The target was the mercuric resistance operon regulatory protein, a MerR family transcriptional regulator from Pseudomonadota.

Target sequence: MSYCLSIGALARRTGVKVETIRYYEKIGLLAAPARSAGDHRQYREPALRRLVFIRRARELGFTLDEVRELLALADGGGSCQEVKNVALAHLAGVRERIADLQRLAGSLETLTRRCETASGAAGHCPLIDDLLGG

Starting antibody Fv, numbered sequentially along each chain: VH: QVKLQQSGAEFVKAGASVKLSCKTSGYTFTDYYMHWVKQSPGQGLEWIGEIYPGSGYTNYNQKFKGKATLTVDKSSSTAYMHLNSLTSEDSAVYYCTSWIGLEPSWGQGTTVTVSS VL: DIELTQSPLSLPVSLGDQASISCTSSQSLLLDGEYNAVHWYLQKPGQSPKLLIYTNSNRASGVPDRFSGSGSGTDFTLKISRVEAADLGIYFCSQTLSSPDTFGGGTKLEIK

Predicted starting complex, target first:
Amino acid sequence: MSYCLSIGALARRTGVKVETIRYYEKIGLLAAPARSAGDHRQYREPALRRLVFIRRARELGFTLDEVRELLALADGGGSCQEVKNVALAHLAGVRERIADLQRLAGSLETLTRRCETASGAAGHCPLIDDLLGG
Amino acid sequence: QVKLQQSGAEFVKAGASVKLSCKTSGYTFTDYYMHWVKQSPGQGLEWIGEIYPGSGYTNYNQKFKGKATLTVDKSSSTAYMHLNSLTSEDSAVYYCTSWIGLEPSWGQGTTVTVSS
Amino acid sequence: DIELTQSPLSLPVSLGDQASISCTSSQSLLLDGEYNAVHWYLQKPGQSPKLLIYTNSNRASGVPDRFSGSGSGTDFTLKISRVEAADLGIYFCSQTLSSPDTFGGGTKLEIK
Repeated sequence: MSYCLSIGALARRTGVKVETIRYYEKIGLLAAPARSAGDHRQYREPALRRLVFIRRARELGFTLDEVRELLALADGGGSCQEVKNVALAHLAGVRERIADLQRLAGSLETLTRRCETASGAAGHCPLIDDLLGG
Repeated sequence: QVKLQQSGAEFVKAGASVKLSCKTSGYTFTDYYMHWVKQSPGQGLEWIGEIYPGSGYTNYNQKFKGKATLTVDKSSSTAYMHLNSLTSEDSAVYYCTSWIGLEPSWGQGTTVTVSS
Repeated sequence: DIELTQSPLSLPVSLGDQASISCTSSQSLLLDGEYNAVHWYLQKPGQSPKLLIYTNSNRASGVPDRFSGSGSGTDFTLKISRVEAADLGIYFCSQTLSSPDTFGGGTKLEIK
């Protein structure tokens, strides 16, 4: 005899909102669950595992389309190379964002260093000048 | 290639019944909900209901309970909608549609014309 | 049921104009992150609806970048930056957040 979770219990265990779980069913990321006599959704362990995977991939910044591709590969017996290709495409975007943040950090370091270099004189702080437009 | 091929136009008398079909190919029929949508002449779209072919689970718009019955034949990958007790208000184009992933696929529509 | 209200009902344009179509929901359509469960379709005469935008901001396969969706929560806008003859027809928004799925009443984009 297998046990099952209500949609509320599934949401609490995974941290995924009920409305989001319903949408994942609509678009085929999750299989439709069995229903109780009262028409309430009943989820079994495979649904829990699948939702945990979806949540973790989303936390890593994969889009829903990318998650769908990964699940299709897993469901259809896709190759490790195909999975790697999806992950590499996502990694490229992540690295671009890291580079942007590194450039921002460099700009802030330069700005603060200018303020330190000028601070021994009775000059204006460059941070305030930049914020005020000059 | 995902394809939803609907049955041909229906010309029926008021009070009769009709059964519309939606034959699918290019995806795993049992893994996705099939939806049915009504478009009345010059009007917007109304969602009739859904069926999950893998289990036979159905959910209907309350407006269409008692009017529409959704079924599937898994062996032929075909969805059906039965409309009973037809009136002139049932004259419309009926679509099947399925969300295969993030983008829905639509059938070409079946025109039902109900005469008095 | 979630009600979707589109405006305008008719939108006459010249080719090359920008067009904007509004869809307002009776309740929030917000999903995970920035996704909203609102979608935009174009229906040309004699054809089934064709998806343009899903989840508010994502263009469907083959849809040119002159189409864009914006908004969040309850208020959504479809924009067409340069209208072409192929863009004429009736536009519908739809929501898939909660059953029953519902559709806006449509906006006819036409030459004037």

All complexes described here were modelled, so the structures and binding outcomes are predictions rather than measurements.

The first mutant combined VH Ile100 to Val with VH Leu102 to Gly. VH Ile100 had no stable contact, while VH Leu102 rested against the target's Ile27, Leu64 and Asp65. With both included, the binder was predicted to underperform the starting design, which remained the reference. No reliable pose emerged, leaving the cause unclear.

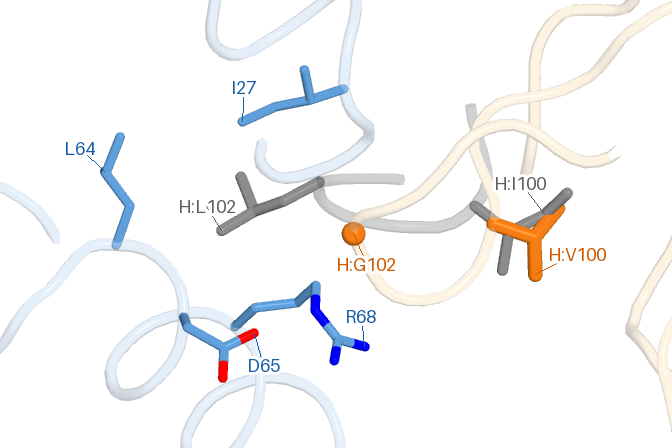
VH Leu102 to Gly and VH Ile100 to Val, overlaid on the earlier pose near target Ile27, Leu64, Asp65 and Arg68, with old side chains gray, new ones orange and target residues blue. Only one of the repeated predictions is pictured each time, with dashes for its possible hydrogen bonds; the discussion ignores those that don't recur across predictions.

The next mutant paired VH Leu102 to Gly, at that same patch, with VL Thr96 to Val, where the threonine touched target Lys26. Once the binder acquired these replacements, the complex was expected to be far more stable, and this became the reference. The pose shifted: VH Gly102 formed a main-chain hydrogen bond with target Ile27, VH Asp31 formed another with target Ala32, and VH Glu50 gained a salt bridge to target Lys26, which VL Val96 still touched. VL Asp32 lost its bonds to target Tyr24 and Arg58. Glycine may have let the loop approach more closely, but its failure in the first mutant suggested that the accompanying replacement mattered.

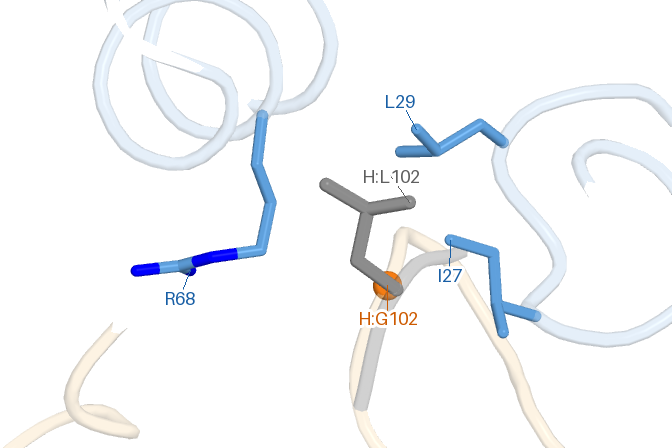
VH Leu102 to Gly near target Ile27, Leu29 and Arg68, with the old binder overlaid on the new pose.

VH Gly102 to Leu was then tried with VL His39 to Met. The old residues hydrogen-bonded to the target's Ile27 backbone and Tyr23, respectively. The pair was likely a setback for predicted binding. Leucine regained its earlier contacts and methionine lay against target Tyr23, but the pose moved and the new bonds from VH Asp31 and VH Glu50 disappeared. Added hydrophobic contact apparently did not compensate for the lost polar pairings.

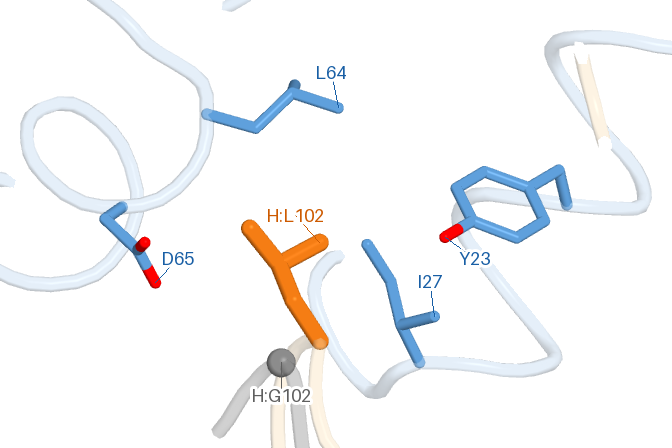
VH Gly102 to Leu near target Tyr23, Ile27, Leu64 and Asp65, with the old binder overlaid on the new pose.

Next came VH Tyr57 to Glu and VL Tyr35 to Asp. The VH tyrosine leaned on target Arg35; the VL tyrosine touched target Tyr24, Arg58 and Leu64, hydrogen-bonding to the first two. The computed effect on binding was favorable, and the mutant became the reference. VH Glu57 formed a salt bridge with target Arg35, despite the nearby Asp39, and VL Asp35 took over from VL Glu34 in pairing with target Arg58. Matching acids to arginines plausibly helped, although their separate contributions were unresolved.

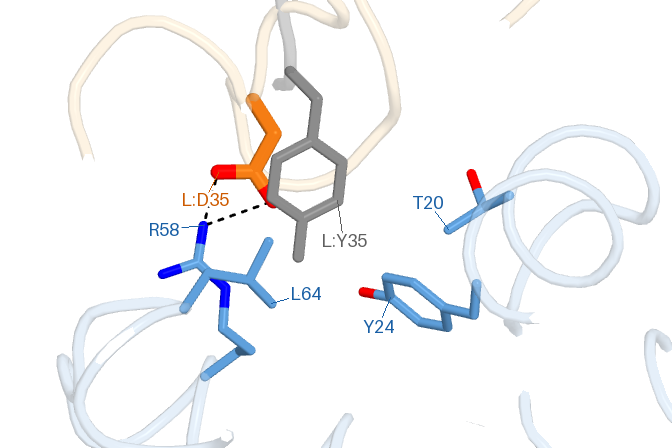
VL Tyr35 to Asp beside target Thr20, Tyr24, Arg58 and Leu64.

Another mutant carried VH Tyr33 to Ser and VL Asn58 to Gly. The tyrosine hydrogen-bonded to target Arg41, and the asparagine to the backbone of target Asp65. As I read the prediction, this was a non-event for binding, so the reference stayed. Serine made no lasting contact and glycine only grazed target Asp65. Salt bridges from VL Asp32 to target Lys17 and VL Glu34 to target Arg58 may have offset the losses.

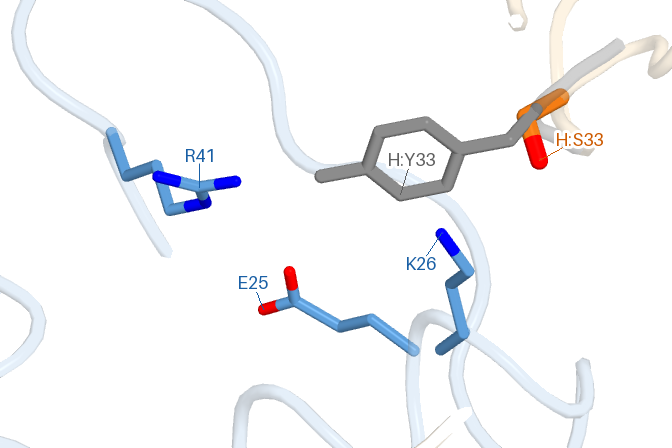
VH Tyr33 to Ser near target Glu25, Lys26 and Arg41.

VH Tyr32 to Ala was combined with VH Ile100 to Val. The tyrosine covered target Gly28, while the isoleucine just brushed target Ile27 and Gly28. A binder carrying both was predicted to fall behind the reference. Valine kept the faint contacts, but alanine lost touch with the target. A glycine leaves room for a ring to lie close, so losing that ring was a plausible cost, though the valine had now appeared in two weaker mutants.

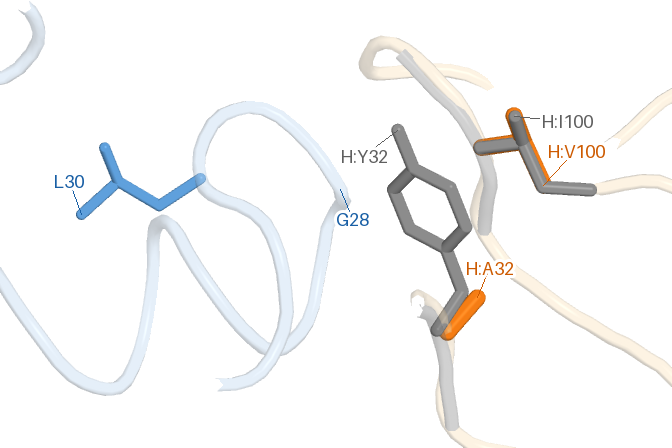
VH Tyr32 to Ala and VH Ile100 to Val near target Gly28 and Leu30.

The following mutant introduced VH Glu103 to Arg and VL Asp35 to Tyr. The glutamate lightly touched target Ile27 and Arg68, and the aspartate paired with target Arg58. With these changes, the modelled complex was about as stable as before, and neither was kept. VH Arg103 met the like-charged target Arg68, while tyrosine recovered its old contacts and VL Glu34 again bridged to target Arg58. That arginine seemed able to accept alternative partners.

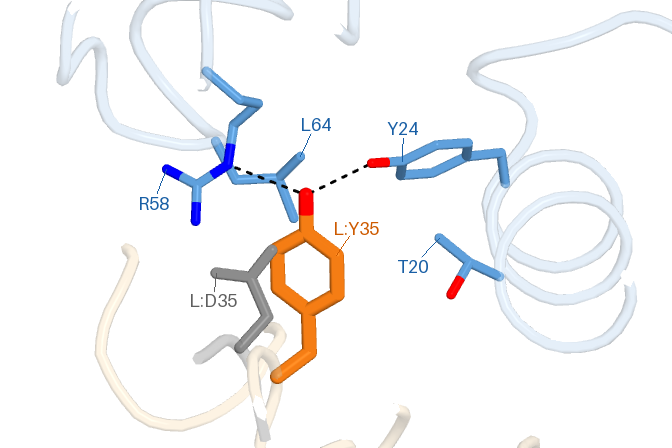
VL Asp35 to Tyr beside target Thr20, Tyr24, Arg58 and Leu64.

VH Glu57 to Arg came with VL Thr55 to Leu. The glutamate paired with target Arg35 near Asp39; the threonine hydrogen-bonded to target Tyr23 and also touched Leu64. The combination was likely a major setback for predicted binding, and the model gave no trustworthy pose. Facing one arginine with another could have caused repulsion, and leucine lacked the hydroxyl needed for the hydrogen bond.

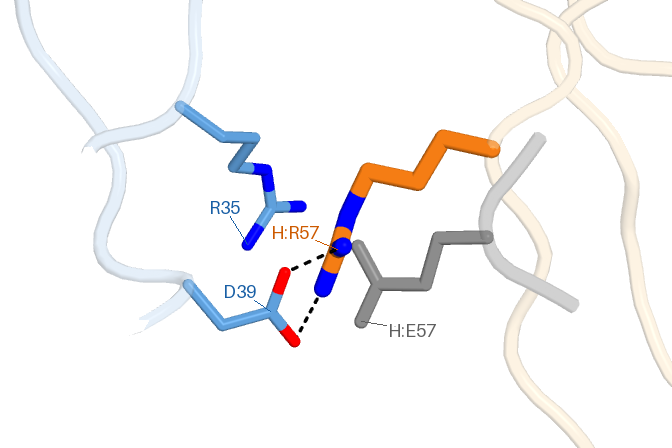
VH Glu57 to Arg near target Arg35 and Asp39.

VH Asp31 to Gln and VL Asp32 to Glu followed. The VH aspartate touched target Ala31 and bonded backbone to backbone with Ala32, while the VL aspartate hydrogen-bonded to target Thr20 and the Lys17 backbone. The calculated effect on binding was essentially null, leaving the reference unchanged. All these contacts survived, and VL Glu32 also reached target Val16. A bond between main chains can readily outlast a side-chain replacement, which probably explained the tolerance at VH 31.

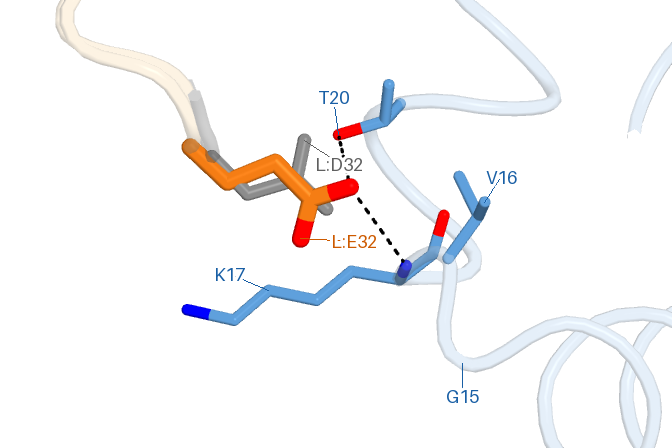
VL Asp32 to Glu near target Gly15, Val16, Lys17 and Thr20.

VH Tyr52 to Asn was tested alongside VH Pro104 to Asn. The tyrosine rested on target Ala32, and the proline had no persistent contact. To my eye, the prediction showed a gain for binding, and this mutant became the reference. VH Asn52 hydrogen-bonded to the backbone of target Pro33, and VH Tyr33 settled against that proline. A small amide seemed to suit this exposed loop backbone, although VH Asn104, still out of contact, could have helped indirectly.

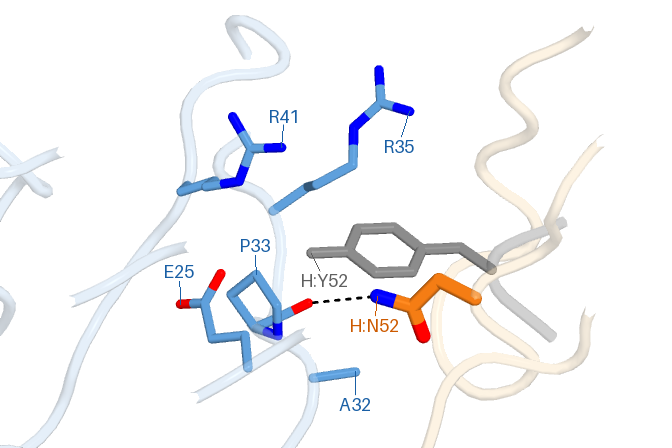
VH Tyr52 to Asn near target Glu25, Ala32, Pro33, Arg35 and Arg41.

VL Asp35 to Tyr returned, now with VL Val96 to Ala. The aspartate bridged to target Arg58, and the valine touched target Tyr23 and Lys26. With both present, the binder was predicted to track the reference closely, and neither was retained. Tyrosine again engaged target Tyr24, Arg58 and Leu64, while alanine touched only Lys26. This second tie suggested that VL 35 did not require a charge.

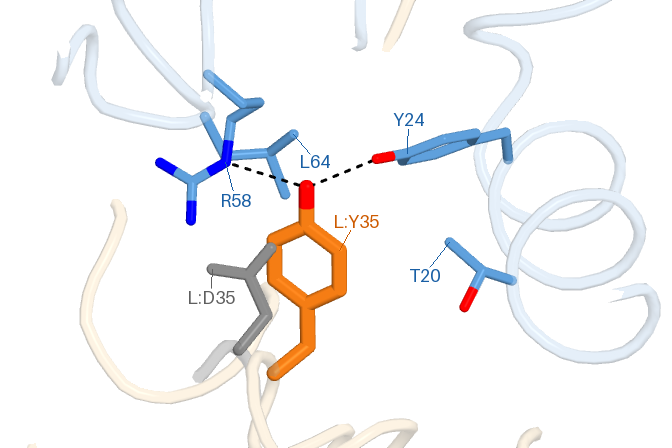
VL Asp35 to Tyr with target Thr20, Tyr24, Arg58 and Leu64.

The next replacements were VL Asp32 to Tyr and VL Val96 to Pro. The aspartate touched target Lys17 and hydrogen-bonded to Thr20; the valine spanned target Tyr23 and Lys26. Given both, the complex was expected to be about as stable, so the reference stood. Tyrosine retained only target Lys17, proline only target Tyr23, and VH Glu57 gained a salt bridge to target Arg41. Both replaced positions appeared forgiving.

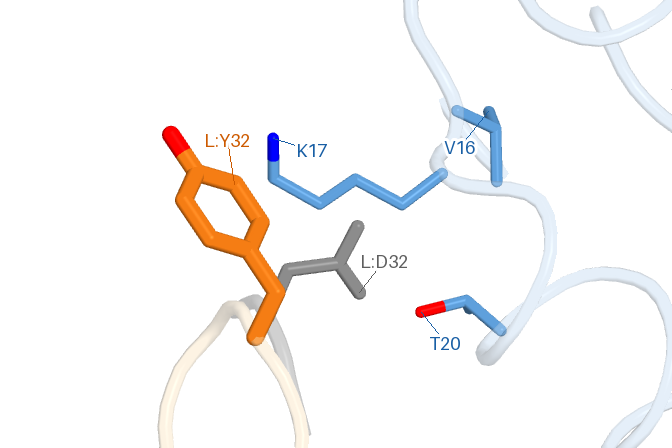
VL Asp32 to Tyr near target Val16, Lys17 and Thr20.

VH Asn52 to His was paired with VH Trp99 to Ile. The asparagine bonded to the target's Pro33 backbone, and the tryptophan lay across target Lys26 and Ile27. This was likely a severe setback for predicted binding. Histidine touched target Ala32 without that bond, isoleucine reached only target Ile27, and VH Asp31 lost its main-chain bond. Losing the broad indole surface and the loop hydrogen bonds could each have contributed.

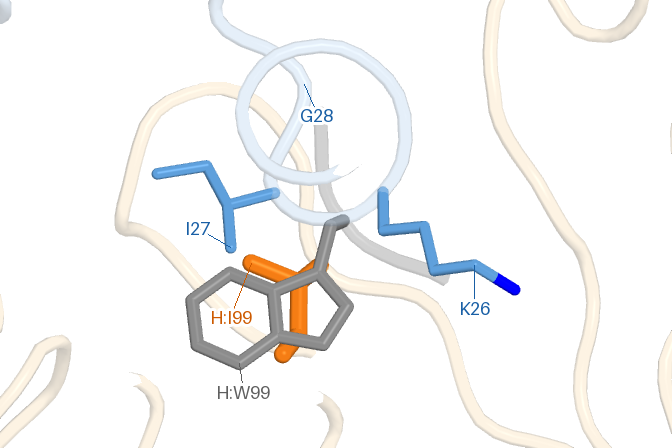
VH Trp99 to Ile beside target Lys26, Ile27 and Gly28.

VH Gly102 to Met was joined by VL Asp35 to Trp. Glycine supplied the main-chain bond to target Ile27, and aspartate the salt bridge to target Arg58. The predicted effect on binding was unfavorable. Methionine kept the bond and touched target Ile27, Leu29, Leu64 and Arg68, while tryptophan engaged target Tyr24, Arg58 and Leu64. However, VH Glu57 traded target Arg35 for Arg41, and VL Asn58 lost its bond to target Asp65. The contacts offered no clear explanation, though two bulky residues near target Leu64 may have strained the fit.

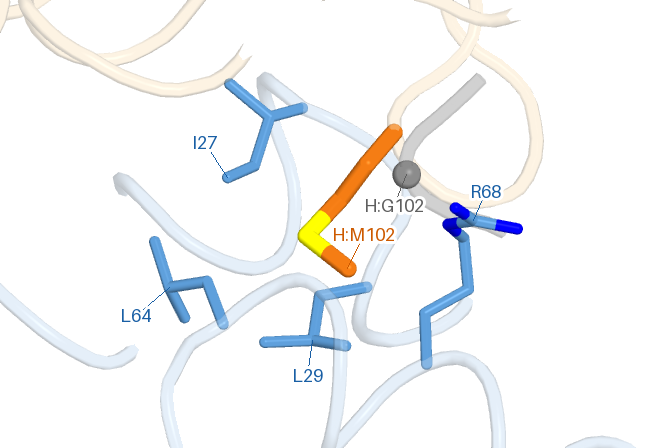
VH Gly102 to Met among target Ile27, Leu29, Leu64 and Arg68.

VH Tyr33 to Asp was combined with VH Gly102 to Asp. The tyrosine touched target Glu25, Ala32 and Pro33, and the glycine bonded to the target's Ile27 backbone. My reading of the prediction was a large loss for binding, with no dependable pose. One acid would probably have faced target Glu25 and the other a largely hydrophobic patch, both costly places for a negative charge.

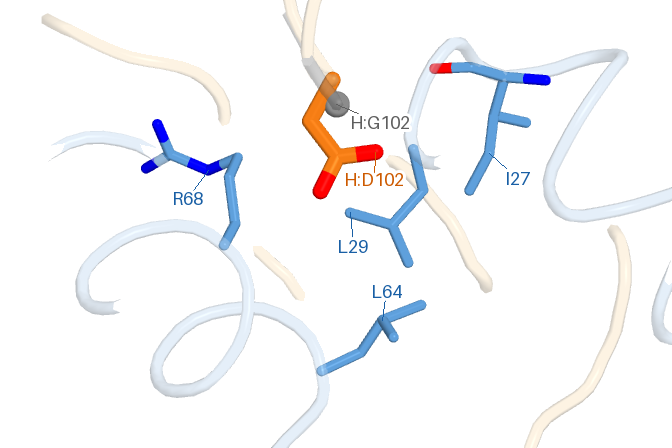
VH Gly102 to Asp near target Ile27, Leu29, Leu64 and Arg68.

The best design overall carried VH Tyr52 to Asn, Tyr57 to Glu, Leu102 to Gly and Pro104 to Asn, plus VL Tyr35 to Asp and Thr96 to Val. It was predicted to bind far better than the start, with a confidently modelled interface.

Final sequences: VH: QVKLQQSGAEFVKAGASVKLSCKTSGYTFTDYYMHWVKQSPGQGLEWIGEINPGSGETNYNQKFKGKATLTVDKSSSTAYMHLNSLTSEDSAVYYCTSWIGGENSWGQGTTVTVSS VL: DIELTQSPLSLPVSLGDQASISCTSSQSLLLDGEDNAVHWYLQKPGQSPKLLIYTNSNRASGVPDRFSGSGSGTDFTLKISRVEAADLGIYFCSQVLSSPDTFGGGTKLEIK

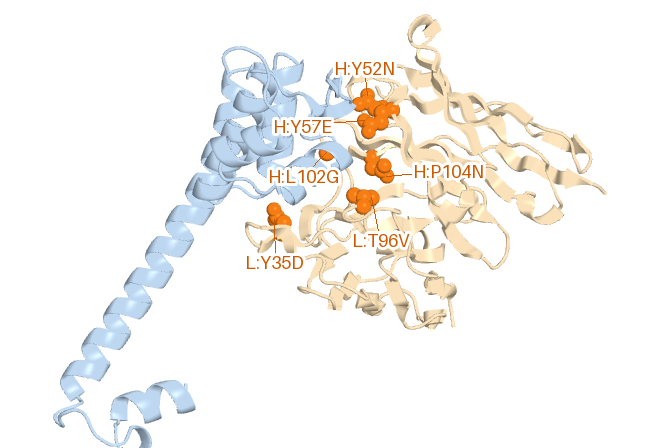
The final complex, with the target pale blue, the binder pale orange and side chains that differ from the start shown as orange spheres.

The predictions favored close backbone pairing along the target's 27–33 stretch: VH Gly102 with Ile27, VH Gly101 with Gly28, VH Asp31 with Ala32, and the VH Asn52 amide with Pro33. Aromatic side chains completed this area, with VH Trp99 over target Lys26 and Ile27 and VH Tyr32 over target Gly28. Acids matched the target's basic residues: VH Glu50 and VL Asp101 at Lys26, VH Glu57 at Arg35, and VL Asp35 at Arg58, where tyrosine served about equally well. The polar VL His39 and VL Thr55 held target Tyr23. VH 31, VH 103 and VL 32 tolerated change, and VL 96 accepted several small nonpolar residues.

Because replacements came in pairs, the warnings remained inferences. The predictions argued against bulk or negative charge at VH 102, an acid at VH 33, a positive charge at VH 57, smaller residues at VH 32, 99 or 100, and hydrophobic substitutes for the hydrogen-bonding partners of target Tyr23.